A protein surface that sets greasy side chains among charged and polar ones poses a problem of balance: a binder must shield the first kind from water without stranding the second. The site considered here is such a surface, made mostly of helix and bordered by loops, on a HIT domain-containing protein from Pseudomonadota. The binder is a nanobody.

Target sequence: MEQFELDKRLDADTFSVAKLGLCELRLMNDKRWPWLILVPRRAKLAEIHDMTPLDQTMLTFEAAIVSQALKKATNCLKINTGALGNIVRQLHIHVIARNEGDAGWPGPVWGHGTRETYDDADAHDLIEKIRAAL

Starting nanobody sequence: QVQLQESGGGLVQPGGSLRLSCAASGSTIGGNPAGWYRQAPGKQREPVAISLSVTKTLYAEPVKGRFTISRDNAQNKVYLQMNSLKPEDTAVYYCWLLRVEEIRMSWGQGTQVTVSS

Computed backbone of the complex, before any changes:
Amino acid sequence: MEQFELDKRLDADTFSVAKLGLCELRLMNDKRWPWLILVPRRAKLAEIHDMTPLDQTMLTFEAAIVSQALKKATNCLKINTGALGNIVRQLHIHVIARNEGDAGWPGPVWGHGTRETYDDADAHDLIEKIRAAL
Amino acid sequence: QVQLQESGGGLVQPGGSLRLSCAASGSTIGGNPAGWYRQAPGKQREPVAISLSVTKTLYAEPVKGRFTISRDNAQNKVYLQMNSLKPEDTAVYYCWLLRVEEIRMSWGQGTQVTVSS
Repeated sequence: MEQFELDKRLDADTFSVAKLGLCELRLMNDKRWPWLILVPRRAKLAEIHDMTPLDQTMLTFEAAIVSQALKKATNCLKINTGALGNIVRQLHIHVIARNEGDAGWPGPVWGHGTRETYDDADAHDLIEKIRAAL
Repeated sequence: QVQLQESGGGLVQPGGSLRLSCAASGSTIGGNPAGWYRQAPGKQREPVAISLSVTKTLYAEPVKGRFTISRDNAQNKVYLQMNSLKPEDTAVYYCWLLRVEEIRMSWGQGTQVTVSS
């Protein structure tokens, strides 16, 4: 039985937020959008259908919990939820707070512009707001 | 404030049985999904069983046929009957409750289950 390891690119590009029942919750280091990812802690997952029905159910619950927490923490207009794994093949689900006029509005965040990293204090403050709402 | 309290853990020989209990206060079990997770030393926390409703349950593959999740809405409790226990079932077992009105999850403090000869 192989151990779960977070993809090196995900680890390098994100801050830890919380360990949920199934997923590791991470904040993308890009301050243009409050942008969370859920990574199910199972080895060798590439696709949702690789998961057992039990894990798929928990992923859905955790995505909903995280979505609500992020909306509360940011007072955003809309949450975008999706998956894109062409480069990072490890299964991960994006949950992103969006507002009119934010970078790339109304398009998706993927591939838009150039990353703007957080100051550590600003990332910490957002993480604490998210944790409080979980 | 919602509180979940597990009980029924302990030391048992391989092949034995235990019944875990989870008592809820501050919220009702009825109408809410509830379940069990476990965490073995050095391992990630993993789901064990989910009760979605009185009649709909899901189980992790390693426990199918050996464990049964059930509810008692009158006593506001969730149970996990664990039969044919194996050393690999050794873990701290946590119950959880998804409070659908608030879209928030509550967790218990956990109860230790140790299966060794």

All structures and outcomes below are predictions from a structural model, plausible but untested by experiment. Residues are numbered sequentially along each chain, not by an antibody scheme. Every mutation is in the binder, and each trial is compared with the reference, the best design so far, which at first is the starting nanobody.

Problem: The first trial combines L52S in CDR2 with W96F in CDR3. What happens to binding?

Solution: The variant is predicted to bind much more weakly. In the reference, binder Leu52 touches the target's Phe61, and binder Trp96 lies against Met58 and Phe61. Both replacements are smaller, and the model cannot place the variant reliably. Lost hydrophobic cover around Phe61 is a plausible cause, but neither mutation can be singled out.

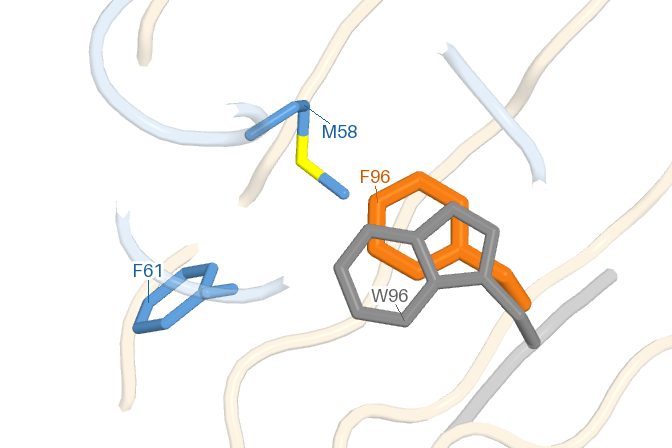
W96F is shown with target Met58 and Phe61, with the old side chain gray, the new one orange and target residues blue. Only one of the repeated predictions is pictured each time, with dashes for its possible hydrogen bonds; the description keeps to bonds found in a majority of the models.

Problem: How does the binder fare with L52I in CDR2 and E102L in CDR3?

Solution: Weaker binding is predicted. Ile52 meets the target's Thr57 instead of Phe61, while Leu102 keeps the hydrogen bond that Glu102 made to target Gln68 through its backbone. Leaving the aromatic ring may be the cost, although removing the glutamate could also matter.

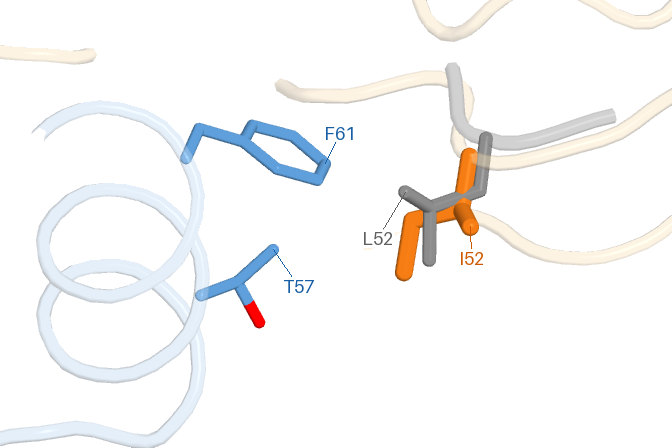
L52I is shown with target Thr57 and Phe61.

Problem: Y59K in CDR2 and I103R in CDR3 each introduce a positive charge. What follows?

Solution: This pair is predicted to bind more weakly. Binder Tyr59 only grazes target Leu54, whereas Ile103 nestles against Ala64, Ile65 and Gln68 and hydrogen-bonds to Gln68 through its backbone. The variant has no dependable pose. Arginine may suit that largely nonpolar spot poorly, but the lysine's share is unknown.

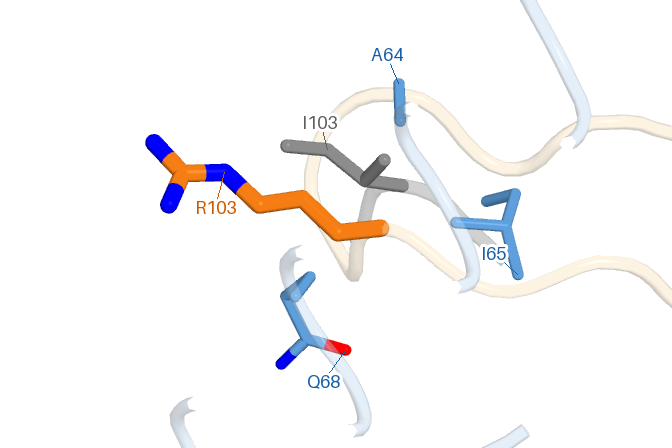
I103R is shown with target Ala64, Ile65 and Gln68.

Problem: What does I50W, a large aromatic residue in CDR2, do on its own?

Solution: It is predicted to bind much more tightly. Like Ile50, Trp50 rests on the target's Leu54, Thr57 and Met58, and it adds a hydrogen bond to the Leu54 backbone. That bond may contribute, though this comparison cannot separate what tryptophan adds from the benefit of removing isoleucine. The I50W design becomes the reference.

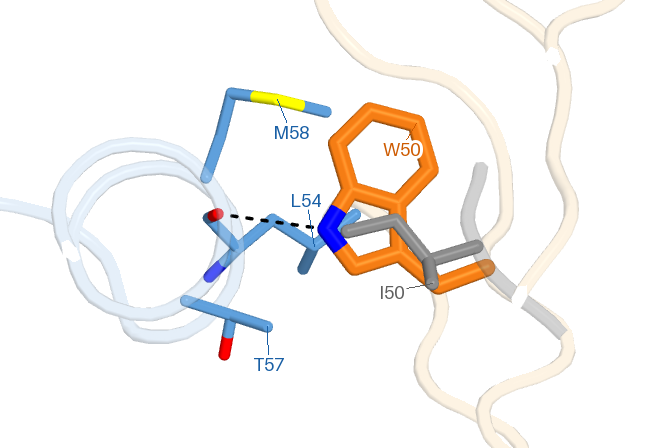
I50W is shown with target Leu54, Thr57 and Met58.

Problem: Suppose W50I restores the isoleucine while R104K changes CDR3. What is the effect?

Solution: The model predicts much weaker binding. Ile50 retains the packing but gives up the hydrogen bond to target Leu54. Binder Arg104 touched Leu134 and bonded to the backbones of Ala132 and Leu134; Lys104 does none of this, yet stays near the like-charged target Lys72. Binder Arg45 also loses its backbone bond to target Arg42, and small gains elsewhere do not appear to compensate. The reversion probably explains much of the drop, since it undoes a large gain.

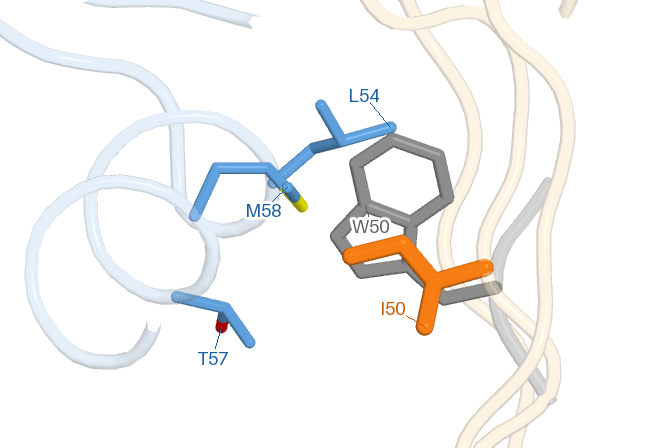
W50I is shown with target Leu54, Thr57 and Met58.

Problem: L98I and I103D both fall in CDR3. How does this variant compare?

Solution: It is expected to bind far more weakly. Binder Leu98 covers target Phe61 and Ile65, and Ile103 continues that cover over Ala64, Ile65 and Gln68. No reliable pose emerges for the variant. Burying aspartate against nonpolar groups would be costly, and isoleucine's branching could spoil the fit at 98, so either might be responsible.

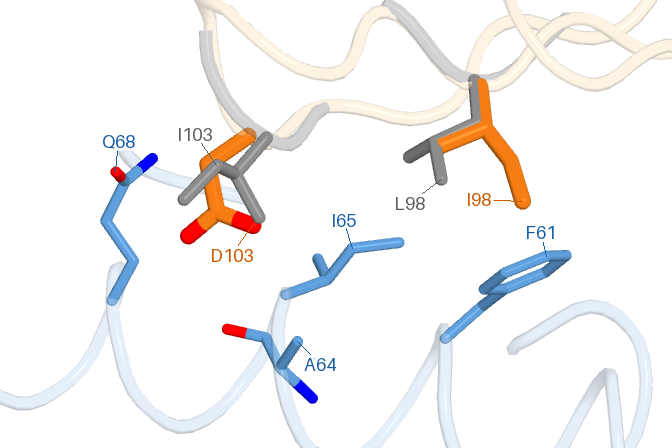
I103D and L98I are shown with target Phe61, Ala64, Ile65 and Gln68, the variant overlaid on the earlier design's pose.

Problem: What if R104K is paired with W50S, a small polar residue in place of the tryptophan?

Solution: The variant is predicted to bind more tightly. Ser50 merely brushes target Leu54, giving up tryptophan's packing and hydrogen bond. Lys104 lacks arginine's bond to Ala132 but keeps the contact and backbone bond with Leu134. The contacts do not explain the gain. However, this variant differs from the W50I and R104K variant only at 50, so serine is clearly favored over isoleucine there. Both mutations pass into the new reference.

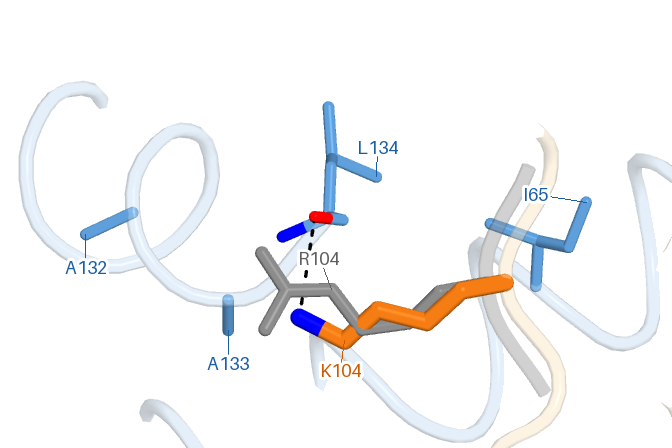
R104K is shown with target Ile65, Ala132, Ala133 and Leu134.

Problem: How does P33I, in CDR1, affect the binder?

Solution: Binding is predicted to weaken. Ile33 touches target Phe61 as Pro33 did, but binder Leu52 loses Thr57 and Phe61, and Lys104 stops packing against Leu134. Binder Tyr37 picks up a contact with Gly21. Proline's compact, rigid ring may help its neighbors sit correctly.

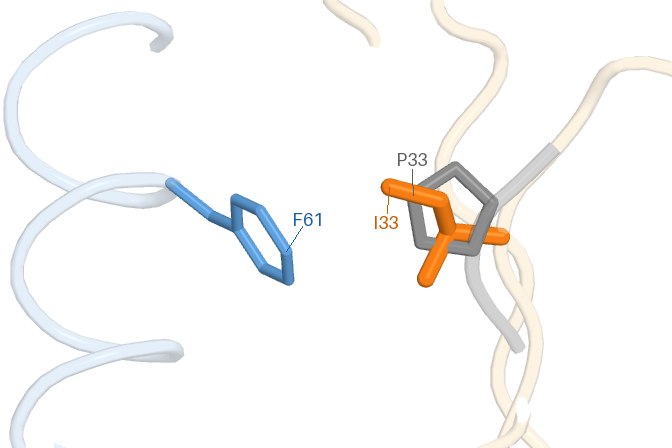
P33I is shown with target Phe61.

Problem: M105E swaps a flexible, nonpolar CDR3 side chain for an acidic one. What is the result?

Solution: Much weaker binding is expected. Binder Met105 spans the target's Met58, Phe61 and Ile65. Glu105 keeps Ile65 and hydrogen-bonds to the Gly21 backbone, but leaves Met58 and Phe61 and presses against the negatively charged Glu62. Binder Pro33 and Leu52 also come away from Phe61. Repulsion and lost hydrophobic packing likely outweigh the new bonds, including one from binder Tyr37 to target Asp55.

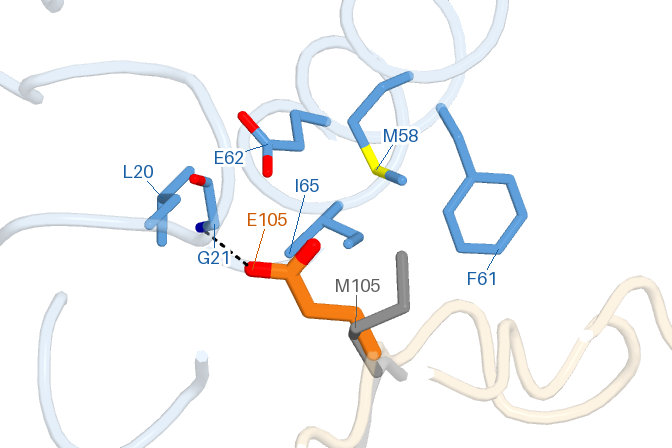
M105E is shown with target Leu20, Gly21, Met58, Phe61, Glu62 and Ile65.

Problem: W96Y keeps an aromatic ring in CDR3, and M105I keeps a nonpolar chain. How do they perform together?

Solution: Together they are predicted to bind much more weakly. Tyr96 holds target Met58 but loses Phe61, and Ile105 reaches only Ile65. Binder Pro33 and Leu52 again part from Phe61, while Tyr37 and Pro47 gain contacts with Asp55. The pattern suggests that these shorter side chains leave Phe61 poorly enclosed, though their individual effects cannot be separated.

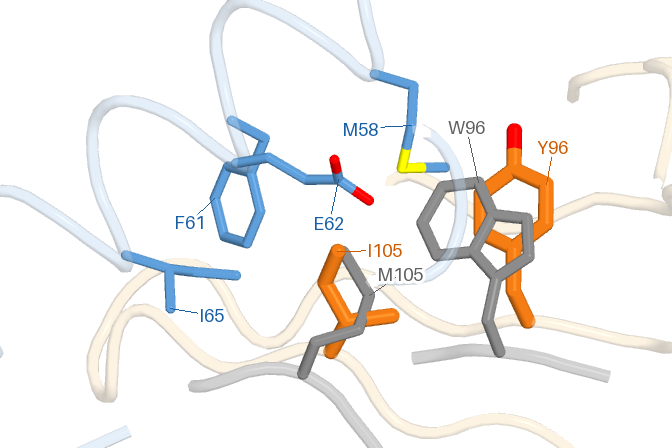
M105I and W96Y are shown with target Met58, Phe61, Glu62 and Ile65.

Problem: S50G removes a CDR2 side chain altogether. Does binding change?

Solution: The glycine variant is predicted to bind more weakly. Gly50, like Ser50, makes only glancing contact with target Leu54, and binder Pro47 gains a contact with Asp55. Nothing here accounts for the decline, although glycine might make the binder's backbone too flexible.

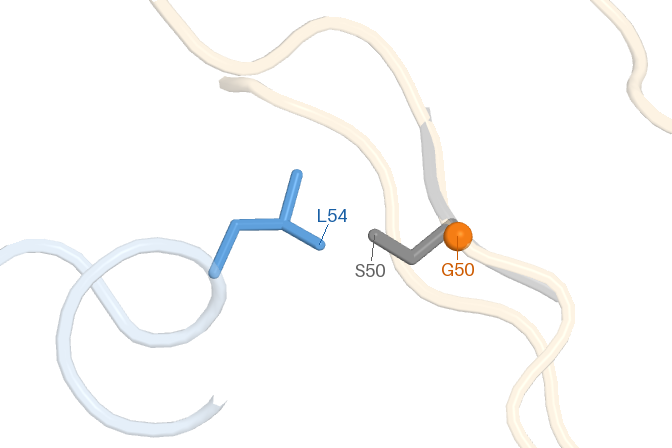
S50G is shown with target Leu54.

Problem: What does L52Y, an aromatic ring in CDR2, do?

Solution: Tighter binding is predicted. Tyr52 touches the same target residues as Leu52, namely Thr57 and Phe61. Its broad ring probably covers them better, which fits the poorer showing of the variants carrying serine or isoleucine here. The gain comes even though binder Lys104 loses its hydrogen bond to the Leu134 backbone. Tyr52 joins the reference.

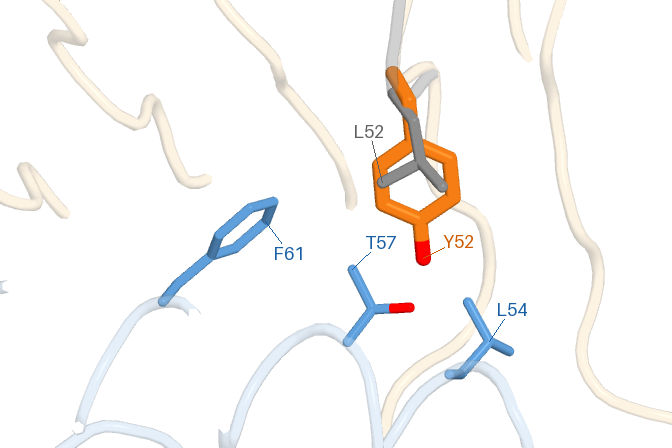
L52Y is shown with target Leu54, Thr57 and Phe61.

Problem: This trial combines S53T in CDR2 with L98F in CDR3. How does it compare?

Solution: The pair is predicted to bind more tightly. Neither Ser53 nor Thr53 has a lasting contact with the target. Phe98 takes over leucine's place against target Phe61 and Ile65, and binder Lys104 is no longer close to target Lys72. Fuller packing by the ring is a reasonable explanation, but an indirect effect of Thr53 cannot be excluded. The reference now includes both mutations.

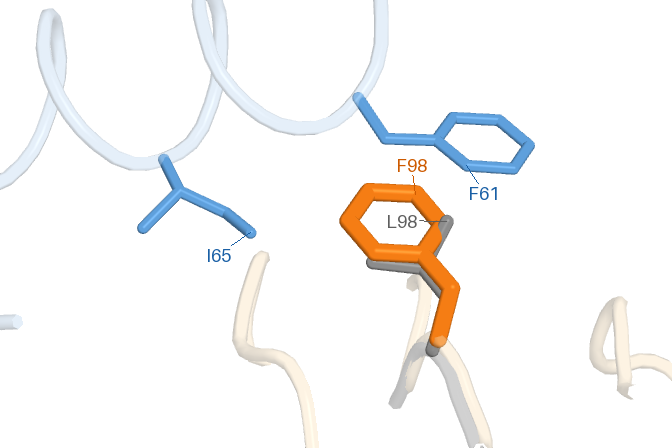
L98F is shown with target Phe61 and Ile65.

Problem: F98Y and I103T each bring a hydroxyl group into CDR3. What happens?

Solution: Predicted binding is about the same. Tyr98 still lies against target Phe61 and Ile65. Thr103 still fits against Ala64, Ile65 and Gln68, although the backbone hydrogen bond to Gln68 is gone. Preserving the ring and the branched shape seems to be enough. The reference is unchanged.

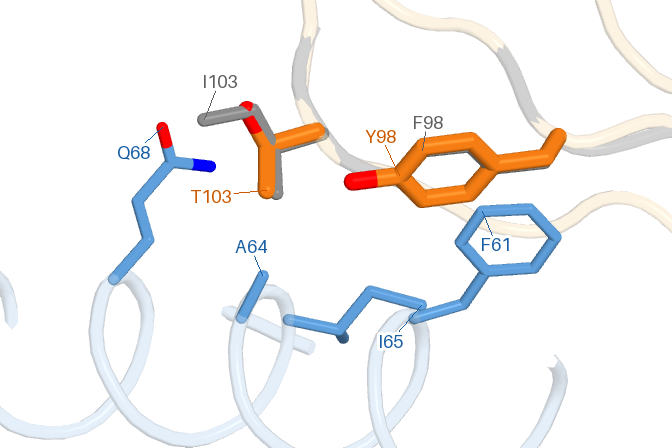
I103T and F98Y are shown with target Phe61, Ala64, Ile65 and Gln68.

Problem: F98S also places a hydroxyl at 98, this time without a ring. What is the outcome?

Solution: The variant is predicted to bind far more weakly. Phe98 covered target Phe61 and Ile65, and with serine the model finds no trustworthy pose. Since the tyrosine variant held up, the likely cause is missing hydrophobic bulk rather than the hydroxyl itself.

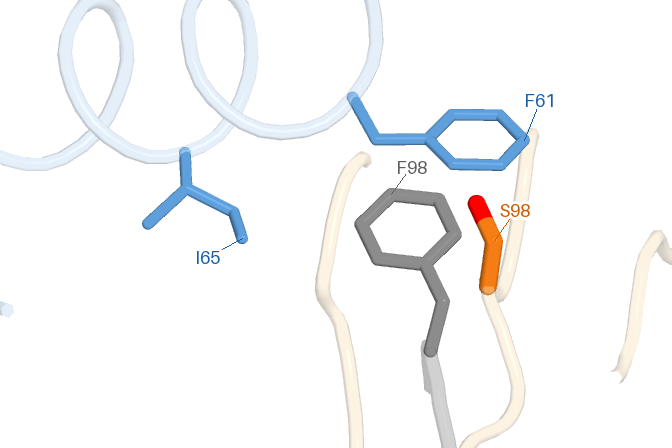
F98S is shown with target Phe61 and Ile65.

Problem: How does the binder respond to I103W, a much larger side chain in CDR3?

Solution: The prediction is weaker binding. Trp103 touches target Ala64 and Gln68 but misses Ile65, and the backbones of binder residues 102 and 103 both lose their hydrogen bonds to Gln68. The indole may be too bulky to let the loop settle against the helix.

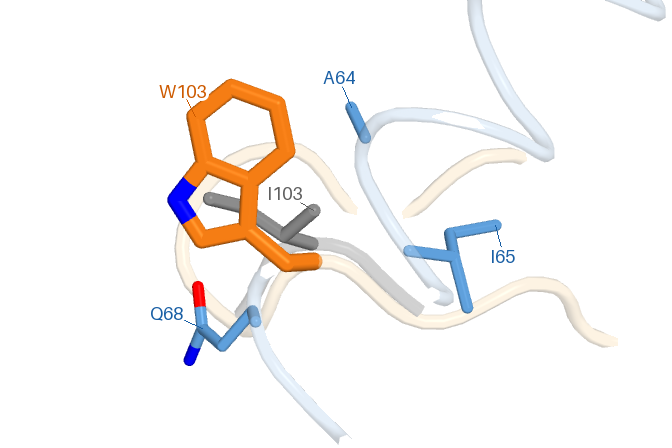
I103W is shown with target Ala64, Ile65 and Gln68.

Problem: What does I103T do when Phe98 is left in place?

Solution: Binding is predicted to stay essentially unchanged. Thr103 again keeps the packing against target Ala64, Ile65 and Gln68 without the backbone bond, so that bond appears dispensable. This result also suggests that F98Y was roughly neutral in the earlier pair. The reference keeps Ile103.

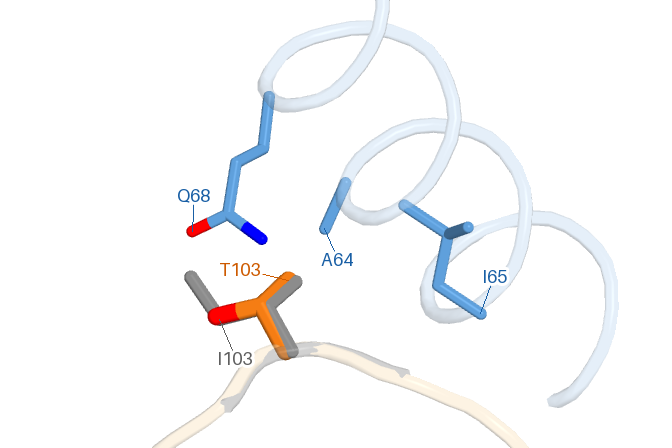
I103T is shown with target Ala64, Ile65 and Gln68.

Problem: P33W in CDR1 and S50K in CDR2 both enlarge small residues. What follows?

Solution: The model expects much weaker binding. Binder Pro33 sat against target Phe61, and Ser50 only skimmed Leu54; the variant cannot be placed with confidence. Tryptophan may crowd the residues around Phe61, or lysine may bring a charge too near nonpolar surface. The trial does not distinguish these possibilities.

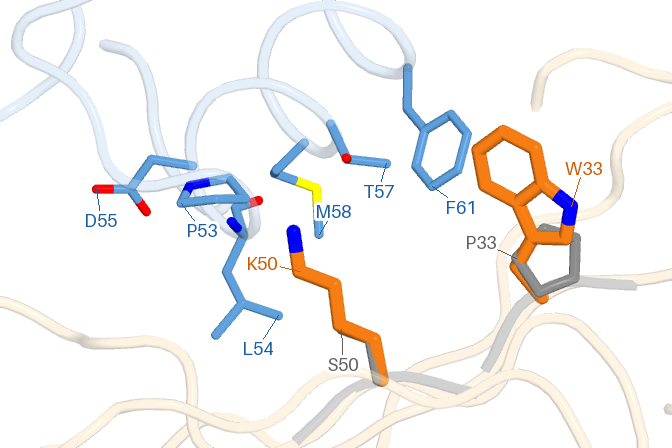
S50K and P33W are shown with target Pro53, Leu54, Asp55, Thr57, Met58 and Phe61, the variant overlaid on the earlier design's pose.

The best design overall is the reference established by S53T and L98F. It differs from the start by I50S, L52Y, S53T, L98F and R104K, has a confidently modelled interface, and is predicted to bind much more tightly than the starting nanobody.

Final nanobody sequence: QVQLQESGGGLVQPGGSLRLSCAASGSTIGGNPAGWYRQAPGKQREPVASSYTVTKTLYAEPVKGRFTISRDNAQNKVYLQMNSLKPEDTAVYYCWLFRVEEIKMSWGQGTQVTVSS

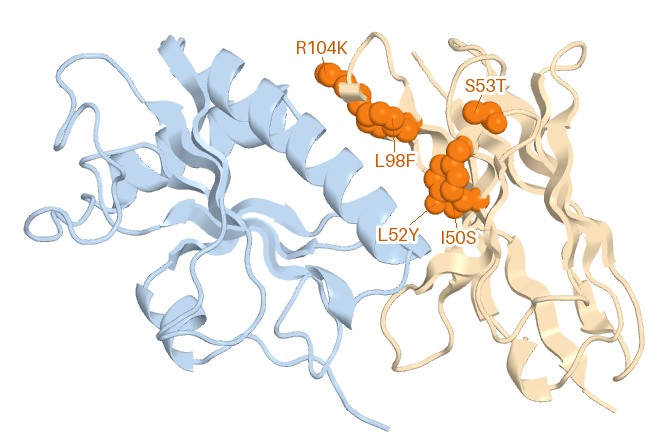
The whole final complex is shown with the target pale blue, the binder pale orange and the side chains that differ from the start as orange spheres.

For this target, the predictions favor close hydrophobic cover of Met58, Phe61 and Ile65. The binder supplies it with compact Pro33, an aromatic Tyr52, the broad ring of Trp96, phenylalanine or tyrosine at 98, and the long, nonpolar Met105. Binder position 103 suits a modest branched side chain, isoleucine or threonine, against target Ala64, Ile65 and Gln68. At binder position 50, serine and tryptophan each do better than isoleucine, and serine better than glycine, so size alone is no guide.

Around this core, binder Tyr37, Pro47 and Leu58 extend the nonpolar contact over target Met58, Leu54 and Pro53. Hydrogen bonds link binder Gln44 and Arg45 to target Arg41 and Arg42, and the CDR3 backbone to Gln68, although those framework positions are untested.

The predictions argue against an acid at binder position 105 beside target Glu62, a tiny side chain at 98, a bulky one at 103, and replacing Pro33. Charged residues at 50 and 103 are also suspect, though they appear only in pairs of mutations. Above all, the models disfavor changes that uncover the target's Phe61, even when new hydrogen bonds form elsewhere.